The target was 5-carboxymethyl-2-hydroxymuconate isomerase from an unclassified Rhizobacter.

Target sequence, possibly a single domain of the protein: MPVERMMRAVHDAALASELFTVGDVKIRVLVHEHSLVGGINADFVHVFAYVLTGRSEAERKTLSAGIVRGLAALMPAVQAVSCDVREMDRATFSNRRNAGID

Starting nanobody (VHH), numbered sequentially along the chain: QVQLVETGGGLVQPGGSLRLSCTASGFDFSSFPMTWYRQAPGKQRELVAVIGPDGGRTNYTDSVRGRFTISRDNTKNMVYLQMNSLKPEDTAVYYCNVAFAGSWGQGTQVTVSS

Backbone model:
């Protein structure tokens, strides 16, 4: 698994969606040693993309489709590639800036 | 095999302009976003700009926003970076990229010096 290139594919797709400024995109990868797909030992890739509320369903679909397309091109042998977009509640989200640290 | 060839770099005075070009081959160019990165000596390679597959969506790192414009021509498999109001801190080797490329191209040197 080319972890650095996977992160770059997700990063480029996220920025191309225009939903984020560059500094807002944070990516990390957790690699699991053991996995089954359909009961058989096989790799799969799933992305959890968390975005603040306020993006339309169409915008979120554009993001997830772009991510899957980029990852599939990187890893054509991995058949199970998916991305789910989940919304974070803007009213309860905190970071350094809105918590008064910066 | 993905091939990316950058051209258009050079020496320019502060406040000047350059237009970089990137020729891409070996993949379905119009289906993927394209990026420009740059690397100054002793620094990590950093993102400069990204353009979506159809050219309609773009994003930029803050230090170049308003000065640089990324564009693409899907009929020619070309990506461009128009760089205006150049500053000494823009001095770097510039690379175009598609995320699944196995390696970087040679890049094109941009030097902004009085």
């Amino acid at each position: 698994m080319p972890v650095e290139r996977m992160m770059r594919a997700v990063h480029d797709a996220a920025l191309a969606s225009e939903l984020f400024t560059v500094g807002d995109v944070k990516i990390r990868v957790l690699v699991h040693e053991h996995s089954l797909v359909g009961g058989i030992n096989a790799d799969f890739v799933h992305v959890f993309a968390y975005v603040l509320t306020g993006r339309s369903e169409a915008e979120r679909k554009t993001l997830s489709a772009g991510i899957v397309r980029g990852l599939a091109a990187l890893m054509p042998a991995v058949q199970a590639v998916s991305c789910d977009v989940r919304e974070m509640d803007r009213a309860t989200f905190s970071n350094r800036r809105n918590a008064g640290i910066d | 095999q993905v091939q990316l060839v950058e051209t258009g770099g050079g020496l320019v005075q502060p406040g000047g302009s350059l237009r970089l070009s990137c020729t891409a081959s070996g993949f379905d160019f119009s289906s993927f976003p394209m990026t420009w990165y740059r690397q100054a000596p002793g620094k990590q390679r950093e993102l400069v700009a990204v353009i979506g597959p159809d050219g309609g969506r773009t994003n930029y790192t803050d230090s170049v926003r308003g000065r640089f414009t990324i564009s693409r021509d899907n009929t020619k498999n070309m990506v461009y970076l128009q760089m205006n109001s150049l500053k000494p801190e823009d001095t770097a080797v510039y690379y175009c990229n598609v995320a699944f490329a196995g390696s970087w191209g040679q890049g094109t040197q941009v030097t902004v010096s009085s």

Every structure and every judgment about binding came from computational prediction, not from measurement.

The first candidate, containing A101L in the binder's CDR3, was predicted to bind the target about as tightly as the starting sequence. Alanine had only grazed R5 and R8 on a target helix, whereas leucine made a backbone hydrogen bond to R8. Such a bond does not require a leucine side chain, and the added bulk found no clear packing partner. The starting design remained the parent sequence.

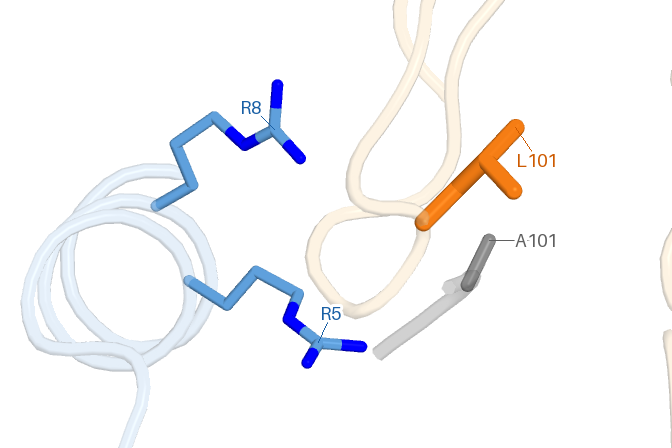
A101L beside target R5 and R8, with the old side chain in gray, the new one in orange and target residues in blue. Dashes in these pictures mark polar contacts in a single prediction; the text counts only contacts that most of the models share.

Introducing A99S, also in CDR3, left the modelled grip on the target essentially unchanged. Alanine had rested against target R8 and A9 and made a backbone hydrogen bond to R8. Serine kept the packing without the bond, which suggested that a small polar group could be accommodated here. The change was not carried forward.

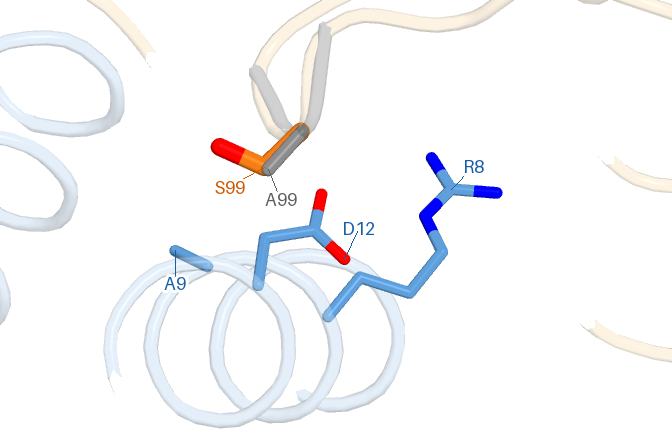
A99S with target R8, A9 and D12.

The CDR2 change R57G brought a predicted gain in complex formation. Arginine had lain against target S17 and E18, while glycine only brushed A16 and E18. Elsewhere, binder V50 gained packing against target D12, and binder N97 formed a hydrogen bond to target R8. Removing a long side chain, or giving the backbone glycine's freedom, may have let the neighboring surface settle more closely. This candidate became the parent sequence.

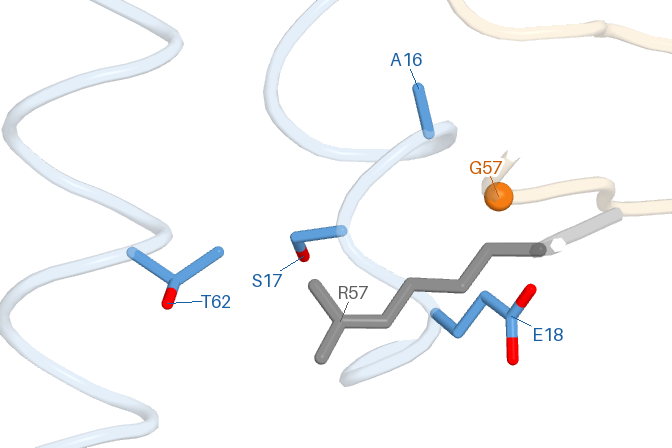
R57G with target A16, S17, E18 and T62.

The A99P candidate performed worse in the prediction than the parent sequence. Like alanine, proline sat against target R8 and A9, and it added a backbone hydrogen bond to R8, so the contacts did not explain the decline. Proline restricts backbone geometry and might have strained CDR3. Alanine was retained.

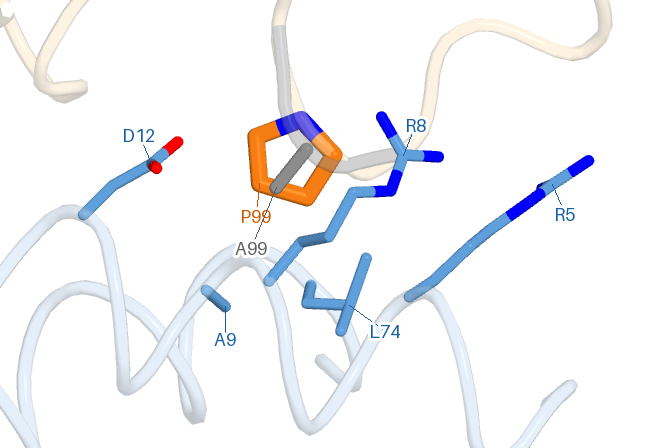
A99P among target R5, R8, A9, D12 and L74.

The sequence containing T35Q, in CDR1, was predicted to bind far more loosely. Threonine had made only marginal contact with target D12. With glutamine, the binder could not be placed on the target with confidence, leaving no new contacts to interpret. A longer side chain may simply have lacked room, and the change was dropped.

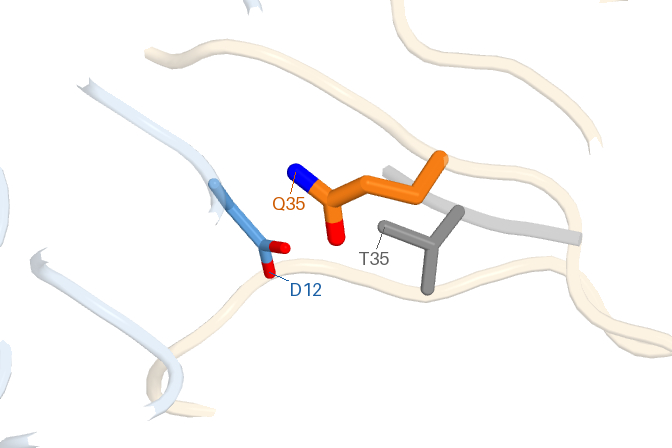
T35Q with target D12.

Placing G57Y in the parent sequence greatly loosened its computed grip. Glycine had sat at the fringe of target A16 and E18, and the tyrosine candidate yielded no reliable bound arrangement. Together with the earlier benefit of removing arginine, this suggested that bulk was unwelcome at this point in CDR2. Glycine stayed.

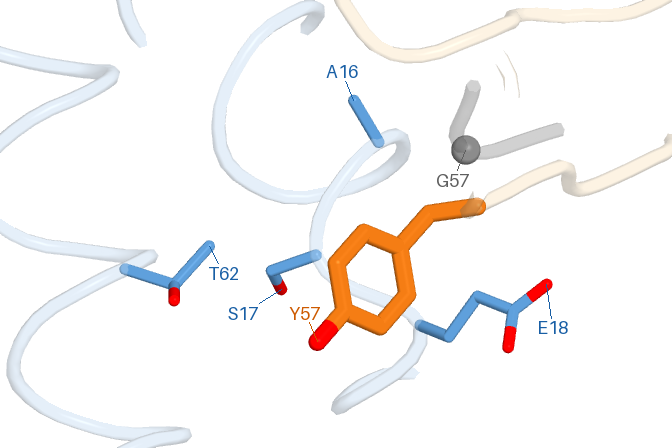
G57Y with target A16, S17, E18 and T62.

For N59V, in CDR2, the predicted consequence was a large loss in binding. Asparagine had hydrogen bonded to the backbone of target L15 and F20 while packing against L15. Valine, with no polar side-chain atoms, preserved only the packing. Binder L47 and V50 also lost their packing against target L15 and D12, respectively, and binder T58 lost its backbone bond to E18. New contacts from binder F32, P33 and F100 to target R69, A16 and A73, respectively, did not compensate. The amide probably helped hold the whole interface in register, and it was kept.

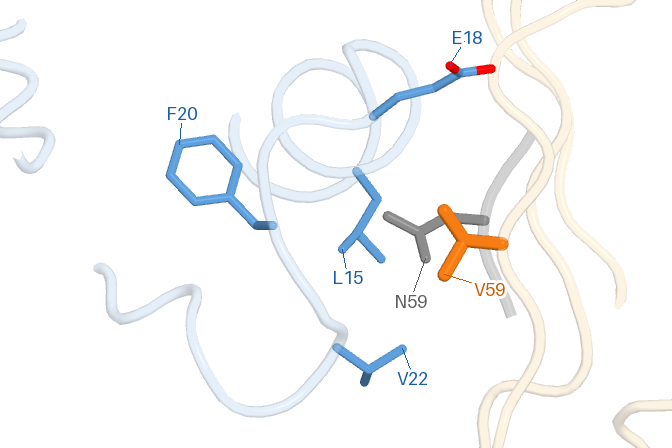
N59V with target L15, E18, F20 and V22.

Against the target, the A99T candidate was predicted to fare far worse than the parent sequence. Threonine kept alanine's contacts with target R8 and A9 and reached D12 as well, but the hydrogen bond from binder N97 to R8 disappeared. Its branched, polar side chain may have disturbed the arrangement around R8, although the contacts alone did not account for so large a drop. The change was discarded.

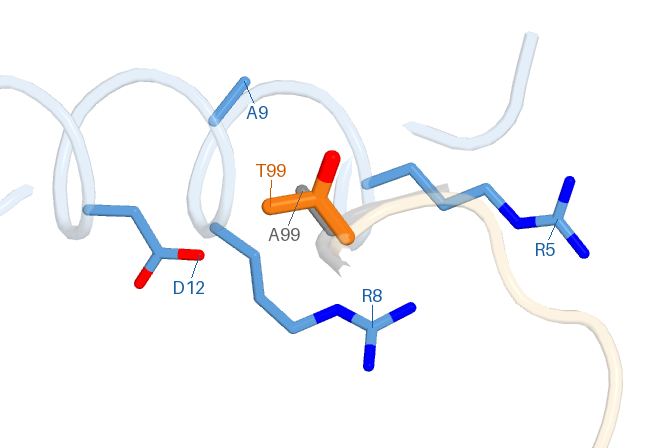
A99T with target R5, R8, A9 and D12.

With F32N in CDR1, the nanobody was expected to bind more loosely. The phenylalanine ring had pressed against A73 on a target helix, whereas asparagine scarcely reached it. A smaller, polar side chain was presumably a poor cover for this nonpolar patch. The parent sequence kept F32.

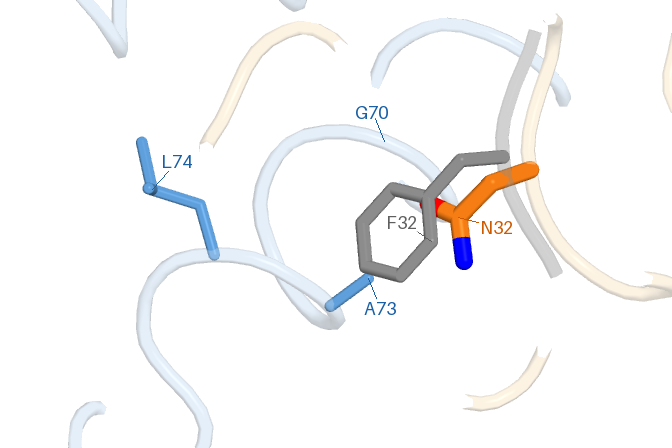
F32N with target G70, A73 and L74.

Adding A99V to the parent sequence left its predicted hold about the same. Valine extended alanine's packing from target R8 and A9 to R5 and L74, while binder V50 lost its contact with target D12. Valine and threonine are similar in shape, so branching alone could not explain threonine's result, and the tolerance of serine argued against blaming a hydroxyl alone. Alanine again stayed.

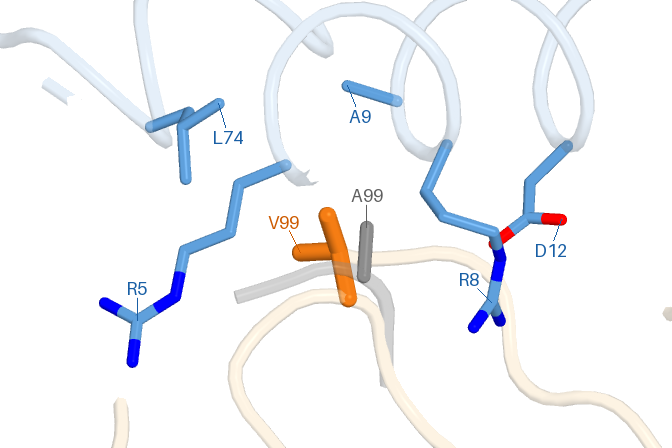
A99V among target R5, R8, A9, D12 and L74.

The CDR2 change V50I made no appreciable difference to modelled complex formation. Valine and isoleucine both lay against target D12 and L15. The extra carbon apparently fitted without reaching anything new, and valine was retained.

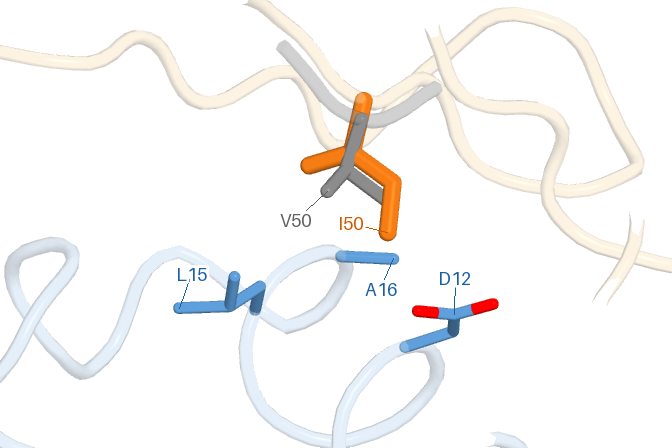
V50I with target D12, L15 and A16.

The candidate carrying P33V, in CDR1, outperformed the parent sequence in the prediction. Proline had packed against target D12 in the parent, and valine contacted both D12 and A16, one helical turn apart. Binder V50 lost its packing against D12. Valine's branched hydrocarbon may have fitted the helix face better, or replacing proline may have relaxed the loop. P33V joined R57G in the new parent sequence.

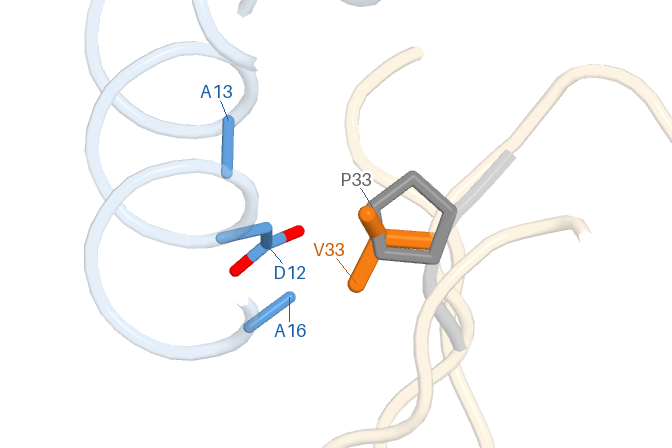
P33V with target D12, A13 and A16.

The sequence containing T58I, in CDR2, was computed to bind much more weakly. Both threonine and isoleucine only skirted target A16 and E18 in these models, although binder F32 lost a contact with target L74. The local contacts did not explain the size of the effect. Threonine's hydroxyl might have supported the shape of CDR2, and the parent sequence was left as it was.

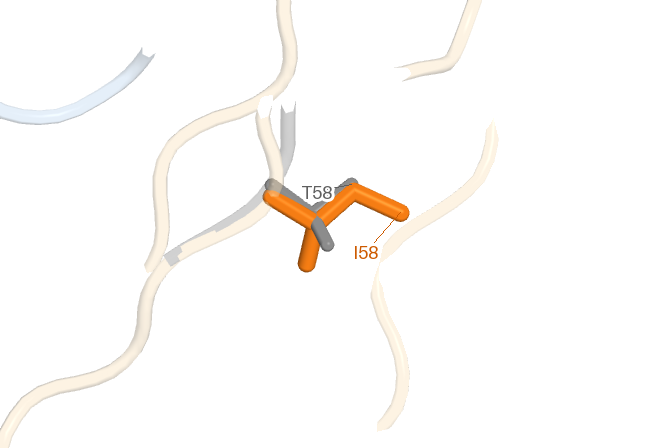
T58I on the binder, with no target residue near enough to be drawn.

Making the CDR3 change F100A tightened the predicted grip on the target. Phenylalanine had made a backbone hydrogen bond to target R5 and leaned on L74, and alanine kept only the bond. Packing between binder L47 and target L15 was also lost, as was the bond from binder N97 to target R8. These losses offered no explanation for the improvement, though the ring may have been awkward to accommodate. F100A was carried forward with P33V and R57G.

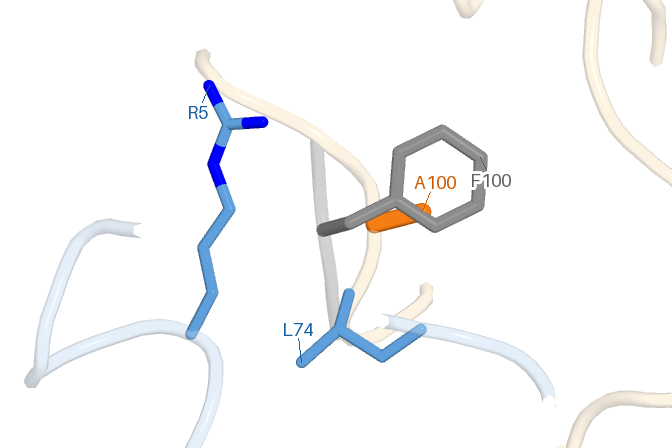
F100A with target R5 and L74.

For G57V, the computed effect on complex formation was a loss. In the current parent sequence, glycine made a backbone hydrogen bond to target E18, which valine exchanged for packing against A16 and E18. Binder L47 and V50 gained contacts with target L15 and A16, respectively, but binder N59 no longer packed against L15. Like arginine and tyrosine, valine may have prevented a close backbone approach that glycine allowed. The change was not kept.

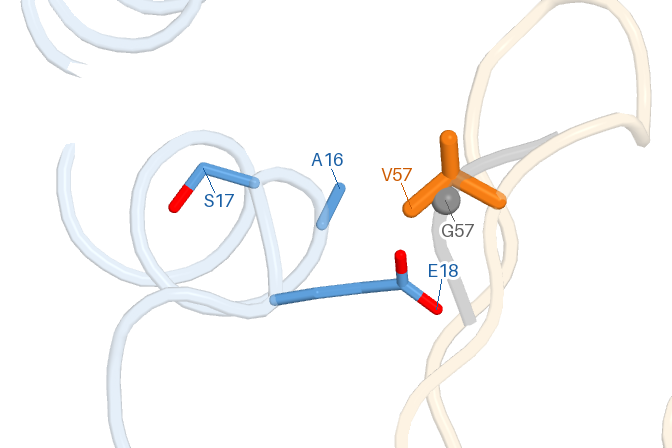
G57V with target A16, S17 and E18.

The A101D candidate was predicted to perform on par with the parent sequence. Alanine's backbone hydrogen bond to target R8 gave way to glancing contacts with R5 and R8. Meanwhile, binder L47 regained target L15, and binder N97 recovered its bond to R8. Despite the two nearby arginines, the negative aspartate formed no salt bridge in the model, and alanine remained.

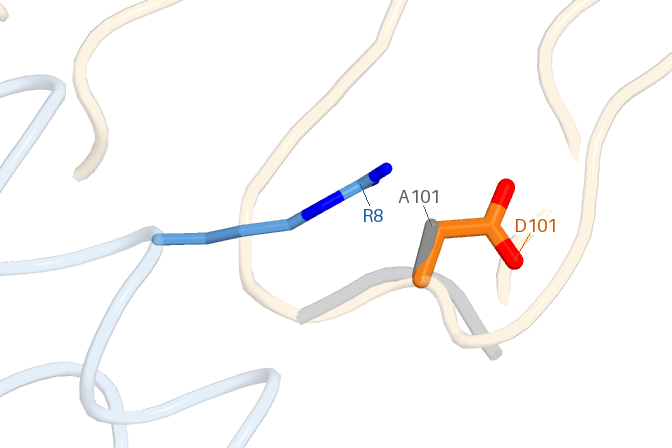
A101D with target R8.

The sequence containing A100S bound with about the same predicted tightness as its parent. Serine preserved alanine's backbone hydrogen bond to target R5, and its hydroxyl added no contact. Either small residue seemed to suit this CDR3 position, and the change was not adopted.

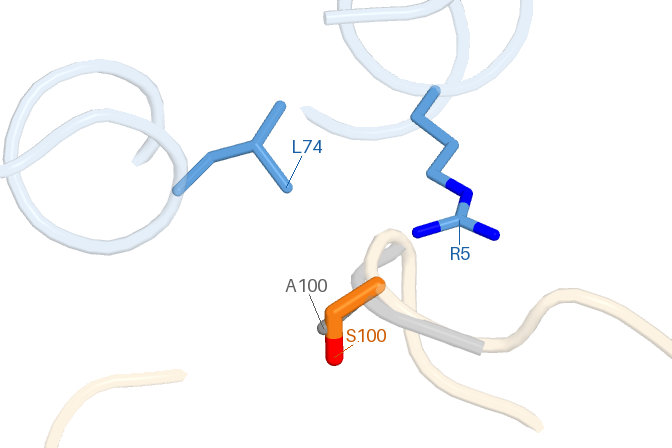
A100S with target R5 and L74.

The best design overall combined P33V, R57G and F100A. It was predicted to bind far better than the starting nanobody, and its interface was modelled with confidence.

Final sequence: QVQLVETGGGLVQPGGSLRLSCTASGFDFSSFVMTWYRQAPGKQRELVAVIGPDGGGTNYTDSVRGRFTISRDNTKNMVYLQMNSLKPEDTAVYYCNVAAAGSWGQGTQVTVSS

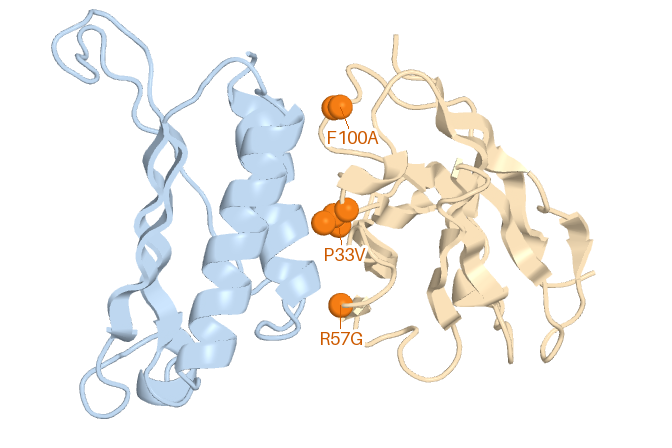
The whole final complex, with the target in pale blue, the binder in pale orange and the side chains that differ from the start as orange spheres.

Taken together, the predictions favored a CDR2 that met the target's E18 to V22 loop region through hydrogen bonds involving the backbone. Binder G57 and T58 both bonded to target E18 in the final model, and the N59 amide engaged the backbone of target L15 and F20. Glycine was preferred at 57 over every larger residue tried, and hydrophobic replacements at 58 and 59 were very costly.

Around those bonds, the predictions favored nonpolar packing. Binder position 32 did better with an aromatic ring over target A73 and L74 than with a small amide, and position 33 did better with valine against D12 and A16 than with proline. Valine or isoleucine served at binder position 50 against target L15. Framework L47 lay against target H11 and V22 but was never varied. Lengthening binder T35 to glutamine was strongly disfavored.

Along target R5, R8 and A9, small CDR3 residues making backbone hydrogen bonds were sufficient. Binder position 99 accepted alanine, serine or valine, with proline and especially threonine to be avoided. Position 100 favored alanine over phenylalanine and tolerated serine, while neither leucine's bulk nor aspartate's charge improved on alanine at 101.